Client: My target is a FliG C-terminal domain-containing protein from Planctomycetota, possibly just one domain of it: MTLEGSTPSSGTKSDETIQSFLAATGRDKKEILKLLLVMELTRDQVALLAPAVRDRSPRVCARVTSLLARNDLRDRFEEQLEGLKPGKVMILRSQFEKLHRNDDQKDKDSD

The starting nanobody is: EVQLVESGGGVVQPGGSLRLSCVASRITLSYSIIAWYRQTPGNQRDWLATIDEDGDTNYADSVKGRFTVSRDNAKNTVYLQMNSLRPEDTALYYCRDLFRNYWGQGTLVTVSS

Structure prediction before any mutation:
């Protein structure tokens, strides 16, 4: 027994979907990730997905990179690049910057 | 400016069909993931369907088998075909560009006998 007293809100659909994603492989992982993209995730929740930047699937890598860029999680993204082949690092960074740059357009001054 | 404009809403009887359109300006929808949502008064927007860059689709259980999302890249348009409509489908319907996080203004669908 490690915890007593008040329990924080648990079992949210978002948290359940994140756990399902982390446990999934193959096609299921790709499909669950598409659901995560439509959900209202907090930055902390999105950060939990960061290790999937290292996934074998280019689609999983790209979609997680999009989530990290959209949520301004550069440090978490960069942490995942250690040990990857230089060519893959270059591709992933290019994807991050492209997505991050597009998001910056909505922050332009008026007119 | 980037704009997403939904159209095709209207009044229909239960069991009827409608096709909604989401047209974009200043962006190419085929490079993004497009989702449809709906909202009833006093509630949060509910996700309905998604179409990704490859044309692969996903649906919420509440609409699976009745709604179909599709895309016409030449027209820069995403569609939501709604069949077997029910009174509980009455809502304001939105499209959303998940890549850039833009929302349309919405189109109203009313299903009433």

How does it sit?

Consultant: All structures and outcomes here are computed, so real binding may differ. Numbering runs sequentially along each chain, with no antibody scheme. In the binder's CDR2, D52, E53 and D54 form salt bridges with a basic patch on the target: K34, R59 and R63. CDR3's L98 rests on target L37 and V38, and framework Y37 and W47 also meet V38.

Client: What does D52R do to the binder?

Consultant: D52 pairs with target K34 and R63. The change is predicted to impair binding, and no reliable pose emerges. Arginine probably brings repulsion where there was attraction.

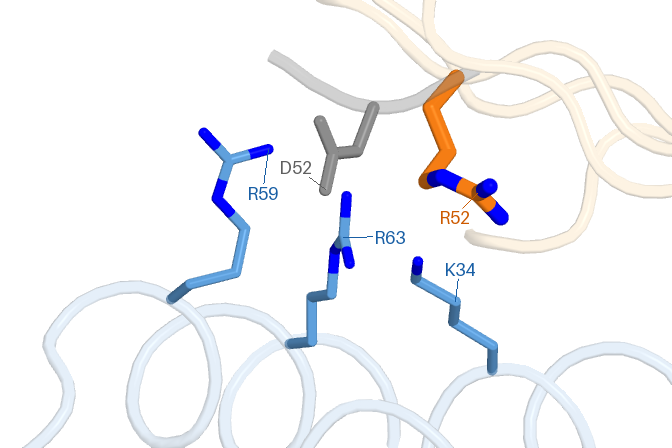
D52R beside target K34, R59 and R63, with the old side chain gray, the new one orange and target residues blue. These views use one predicted model apiece and draw its polar contacts as dashes; the text counts only contacts that most of the models share.

Client: And F99Y?

Consultant: F99 only grazes target S66, R70 and L99. This variant comes out ahead in the prediction and becomes the running best. The pose shifts, Y99 settles against target R63 and S66, and binder E53 packs against target R59. The added hydroxyl may suit these polar surroundings.

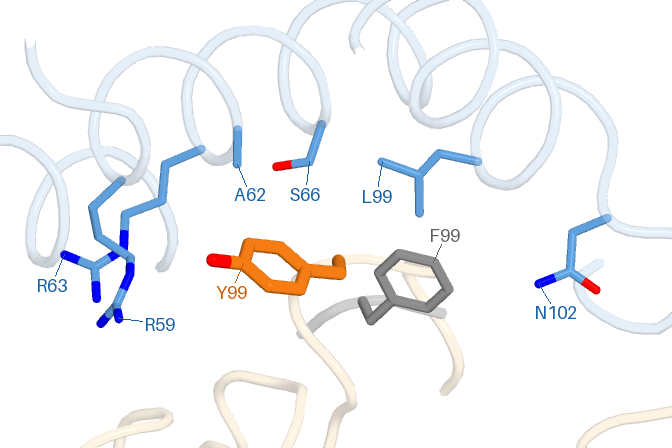
F99Y with target R63, S66 and L99.

Client: What about L98K?

Consultant: L98 touches target L37, and its backbone hydrogen-bonds to target R70. Lysine is predicted to diminish binding sharply, leaving no dependable pose. A positive charge likely fits poorly between a hydrophobic patch and an arginine.

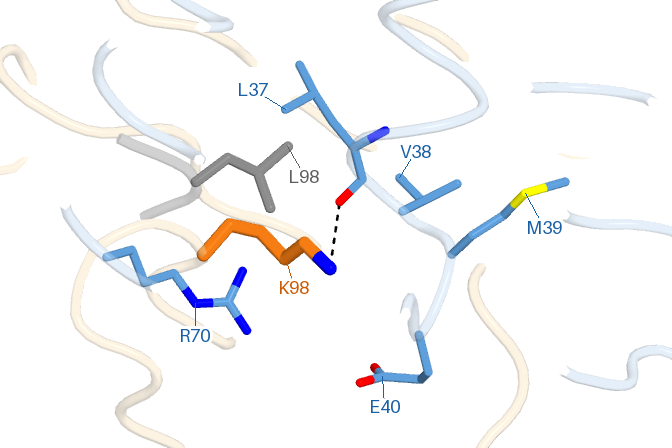
L98K with target L37, V38 and R70.

Client: Suppose the ring at 99 grows, with Y99W?

Consultant: Y99 lies against target R63 and S66. The variant is expected to be a weaker binder. Tryptophan meets target L99 instead, and binder E53 loses its salt bridge to target R59. The larger ring may not fit tyrosine's spot.

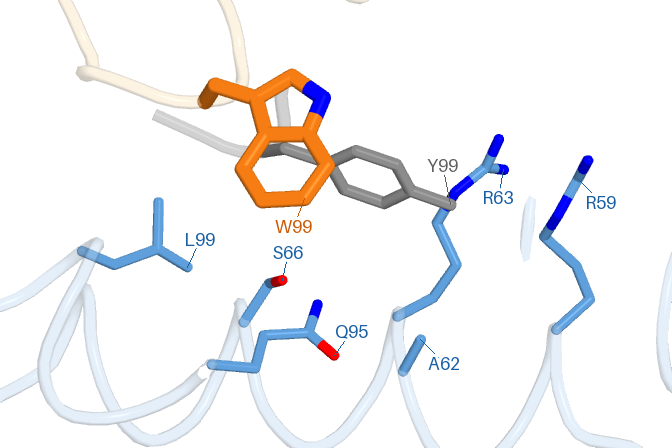
Y99W with target R63, S66 and L99.

Client: How does R96D/L98M/Y99N fare?

Consultant: R96 sits near the like-charged target R70, L98 touches target L37, and Y99 meets target R63 and S66. The variant falls far behind in the prediction, with no trustworthy pose. Any relief of repulsion seems outweighed, though the three effects can't be separated.

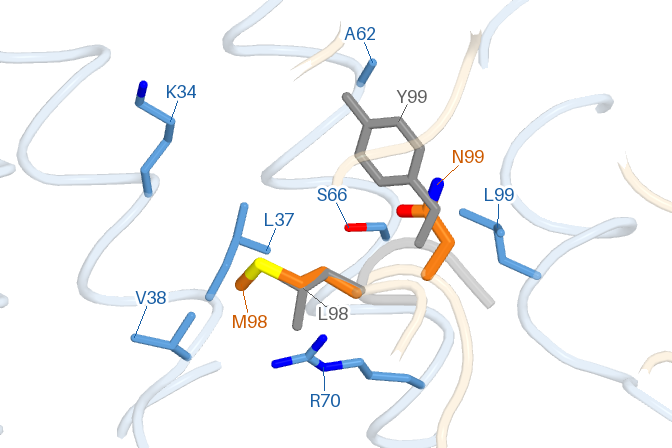
Y99N and L98M laid onto the earlier pose, near target L37, V38 and S66.

Client: And T50N/D52V/Y99S?

Consultant: T50 brushes target V38, D52 bridges target K34 and R63, and Y99 leans on R63 and S66. Together these changes are predicted to impair binding severely, and no convincing pose is found. Losing both an acid and a ring is a plausible cause.

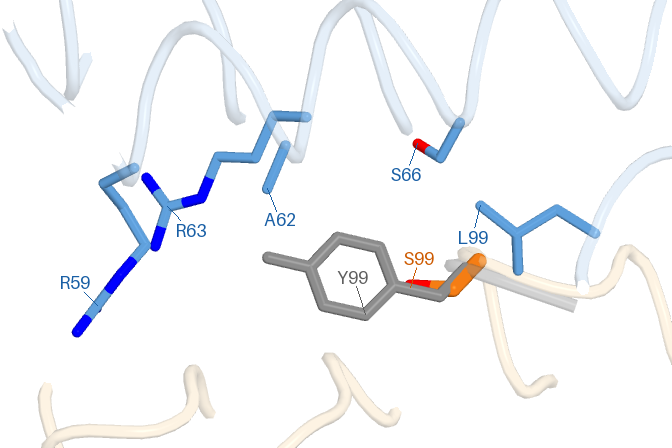
Y99S laid onto the earlier pose, near target R63 and S66.

Client: What happens with R100N?

Consultant: R100 hydrogen-bonds through its backbone to target N102. Asparagine comes out behind in the prediction. The pose shifts but that bond survives, so the contacts don't explain the loss.

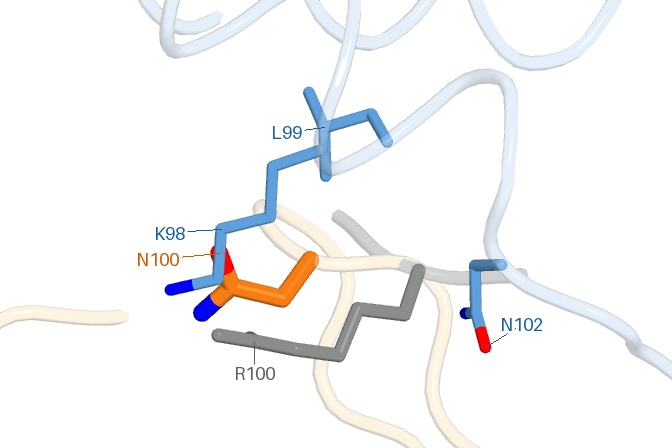
R100N with target K98, L99 and N102.

Client: What of T28Q/Y31L/L98P?

Consultant: T28 and Y31 have no lasting target contact, while L98 meets target L37 and R70. The set is predicted to boost binding and becomes the running best. Q28 and L31 make no steady contact either. P98 covers target L37 and V38 and keeps the backbone bond to R70, while binder Y99 gains a backbone bond to target S66. CDR3 may be better seated, but no single change can take the credit.

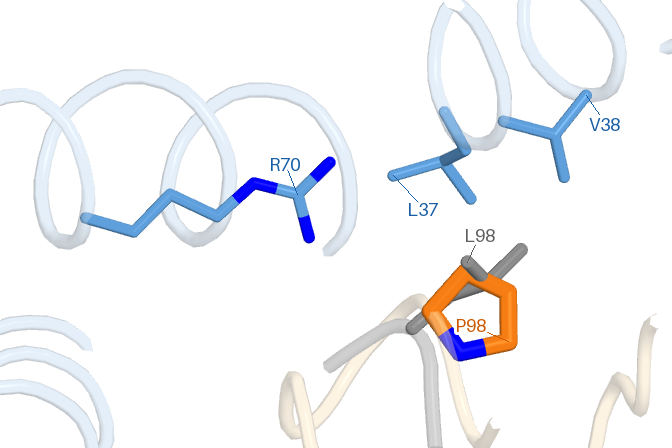
L98P with target L37, V38 and R70.

Client: R100K keeps the charge. What does it do?

Consultant: R100 now only skims target L99 and N102. Lysine is expected to make a much weaker binder. It lies against target R70, and binder P98 slips off target V38. Positive charge alone is apparently not enough here.

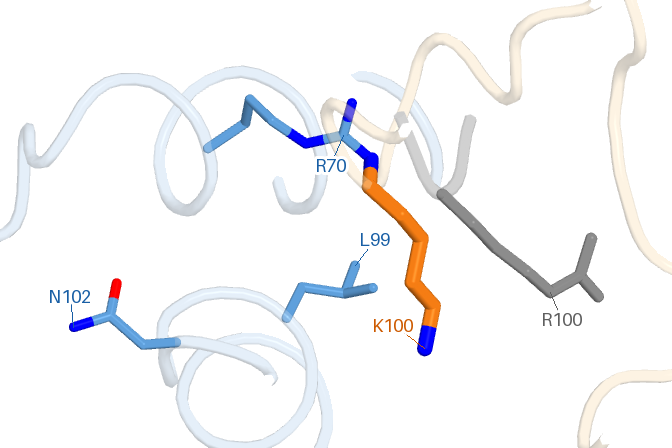
R100K with target R70, L99 and N102.

Client: And combined, as S32E/N58D/R100K?

Consultant: S32 has no steady partner, N58 lightly touches target E31 and K34, and R100 skims target L99 and N102. This lands far behind in the prediction. Neither new acid finds a salt bridge, and binder Y99 loses target L99. R100K does similar harm alone, so the acids may not be responsible.

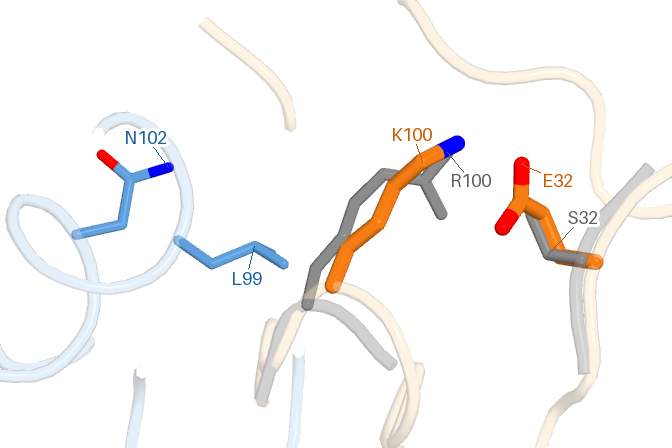
R100K and S32E with target L99 and N102.

Client: Then S32E/N58D/P98L?

Consultant: S32 and N58 start as before, and P98 covers target L37 and V38. This variant is predicted to improve binding, making it the running best. E32 forms a salt bridge with target K98, and D58 forms one with target K34, despite the nearby target E31. L98 keeps V38 and the backbone bond to R70. Better charge pairing probably helps, though the return to leucine may contribute too.

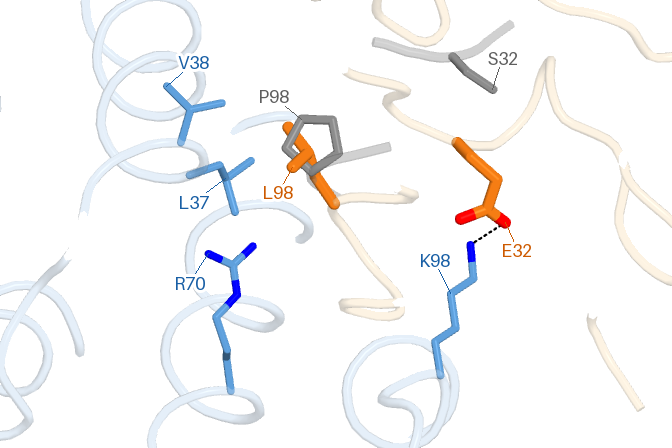
P98L and S32E with target L37, V38, R70 and K98.

Client: How about L98M/R100Y/N101Q?

Consultant: L98 touches target V38, and N101 touches target R70. R100 now lies along target K98 and shares a backbone hydrogen bond with target H100. The changes are predicted to diminish binding greatly. M98 adds contacts and Q101 keeps R70, but Y100 lacks the H100 bond, and binder E32 loses target K98. Those losses may outweigh the gains.

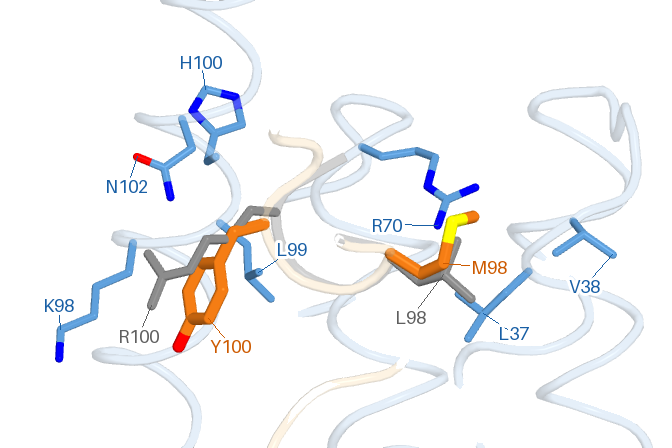
L98M and R100Y with target L37, V38, K98, L99 and H100.

Client: What does I33L/D58S/Y99R do?

Consultant: I33 rests on target R63, D58 pairs with target K34, and Y99 nestles among target A62, R63, S66 and Q95. A far weaker binder is expected. L33 hardly reaches the target, S58 has no steady partner, and R99 moves to target L99. All three give up their earlier contacts, so the cost may be shared.

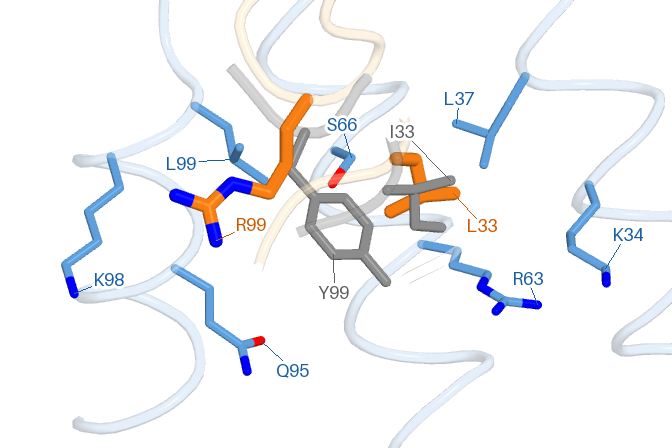
Y99R and I33L with target R63, S66, Q95 and L99.

Client: R100 lies beside a target lysine. What about R100D?

Consultant: R100 packs against that K98 despite their like charges, and bonds to the backbone of target H100. Aspartate is predicted to impair binding heavily. It meets target L99 instead, and the salt bridges from binder E32 to target K98 and binder D52 to target R63 disappear. Arginine's shape may help hold the loop in place.

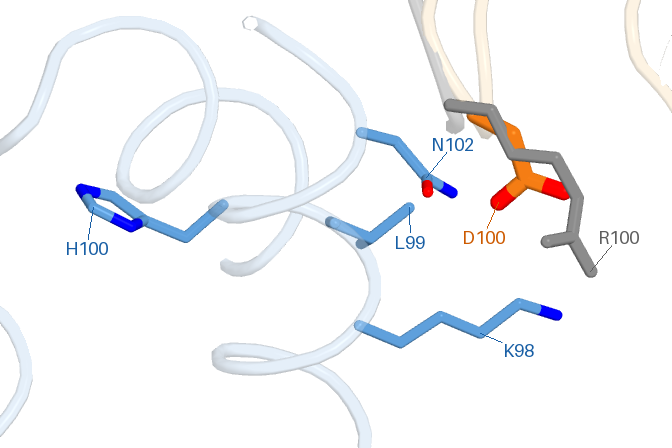
R100D with target K98, L99 and H100.

Client: And I33F?

Consultant: I33 sits against target R63. Phenylalanine comes out behind in the prediction. It reaches target K34 and L37 as well, but binder E32 loses its salt bridge and binder D52 no longer packs against K34. The extra bulk probably displaces useful contacts.

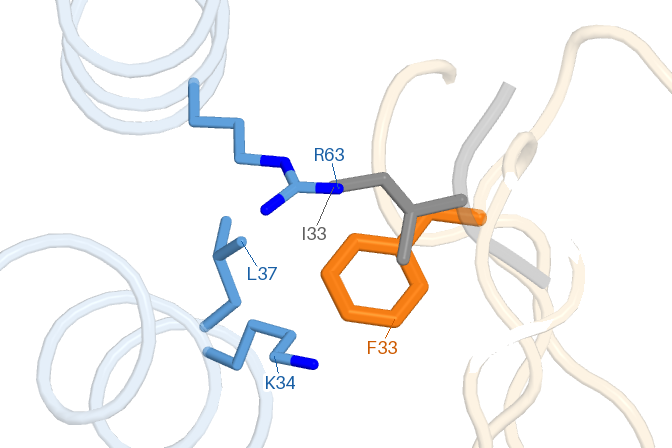
I33F with target K34, L37 and R63.

Client: How does L31M/E32I/Y99S turn out?

Consultant: L31 grazes target K98, E32 pairs with it, and Y99 fills its site by target R63 and S66. The variant is expected to be a much weaker binder, and no credible pose appears. Removing a salt bridge and the ring together could account for that.

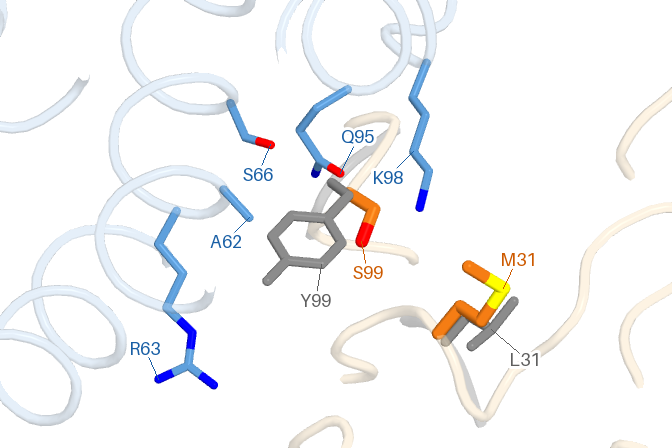
Y99S and L31M laid onto the earlier pose, near target R63, S66 and K98.

Client: What about D54N/D56W/Y99W?

Consultant: D54 bridges to target R59, D56 is near the like-charged target E31, and Y99 occupies that same site. This set is predicted to diminish binding. The nanobody takes a different pose, with W99 against target L37, R63, S66, L67 and R70, while N54 and W56 have no stable contacts. The wider packing may not repay the lost salt bridge and altered fit.

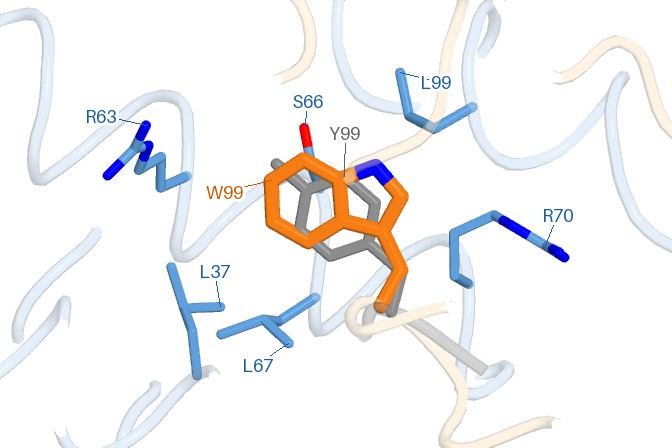
Y99W with the old binder laid onto the new pose, near target L37, R63, S66, L67 and R70.

Client: And A35F/E53T/R96Q?

Consultant: A35 makes no steady contact, E53 bridges target R59 and R63, and R96 lies near target R70. The prediction puts this far behind, without a reliable pose. Losing the acid or crowding position 35 could each be responsible.

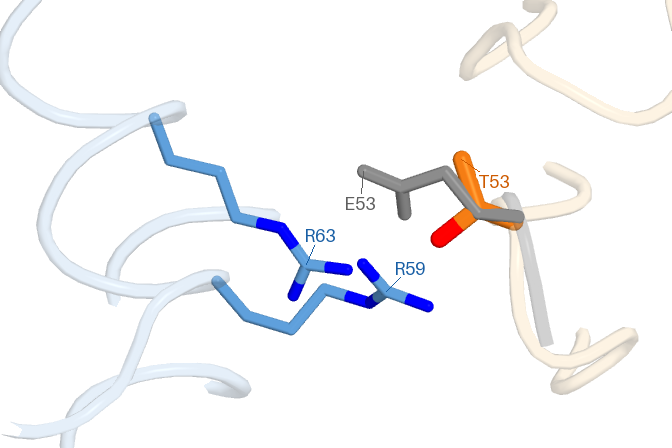
E53T laid onto the earlier pose, near target R59 and R63.

Client: What does A35T do by itself?

Consultant: A35 has no regular target partner. Threonine is predicted to impair binding greatly. It just brushes target V38, while binder L98 loses V38, binder E32 loses target K98, and binder Y99 loses target Q95. There may be little room here for more than alanine.

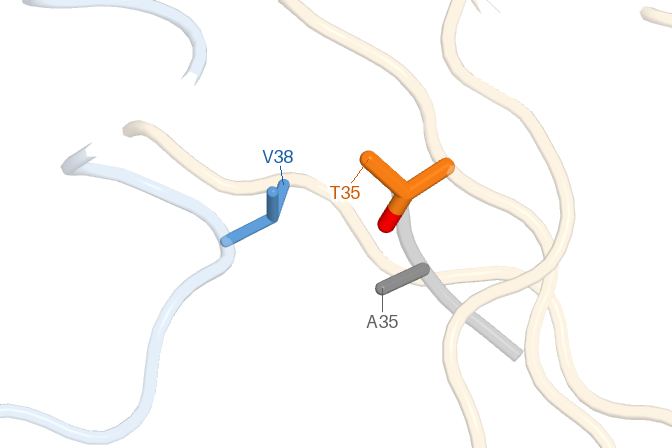
A35T with target V38.

Client: Which design is best overall?

Consultant: The running best from S32E/N58D/P98L. Relative to the start it carries T28Q/Y31L/S32E/N58D/F99Y, and it is predicted to bind far better, with a confidently modelled interface.

Its sequence is: EVQLVESGGGVVQPGGSLRLSCVASRIQLSLEIIAWYRQTPGNQRDWLATIDEDGDTDYADSVKGRFTVSRDNAKNTVYLQMNSLRPEDTALYYCRDLYRNYWGQGTLVTVSS

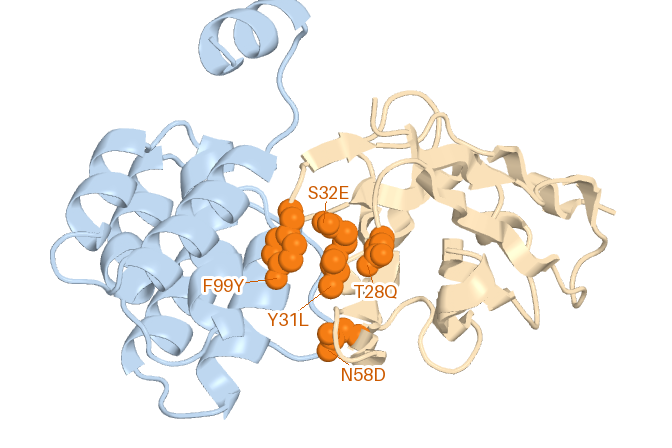
The whole final complex, with the target pale blue, the binder pale orange and side chains that differ from the start as orange spheres.

Client: So what does this target want from a binder?

Consultant: The predictions favor acids facing its basic residues: binder D52, E53, D54 and D58 toward target K34, R59 and R63, and binder E32 toward target K98. Of those, only D52 is tested alone. They also favor nonpolar cover for target V38, from binder W47 and leucine or proline at 98, with that residue's backbone bonded to target R70. At binder 99, tyrosine suits the site by target R63 and S66 better than phenylalanine or tryptophan. At binder 100, arginine beats every replacement tried, even lysine.

The predictions argue against positive charge at binder 52 or 98, and against side chains bulkier than isoleucine at 33 or alanine at 35. They give no reason to add contacts that cost the existing salt bridges.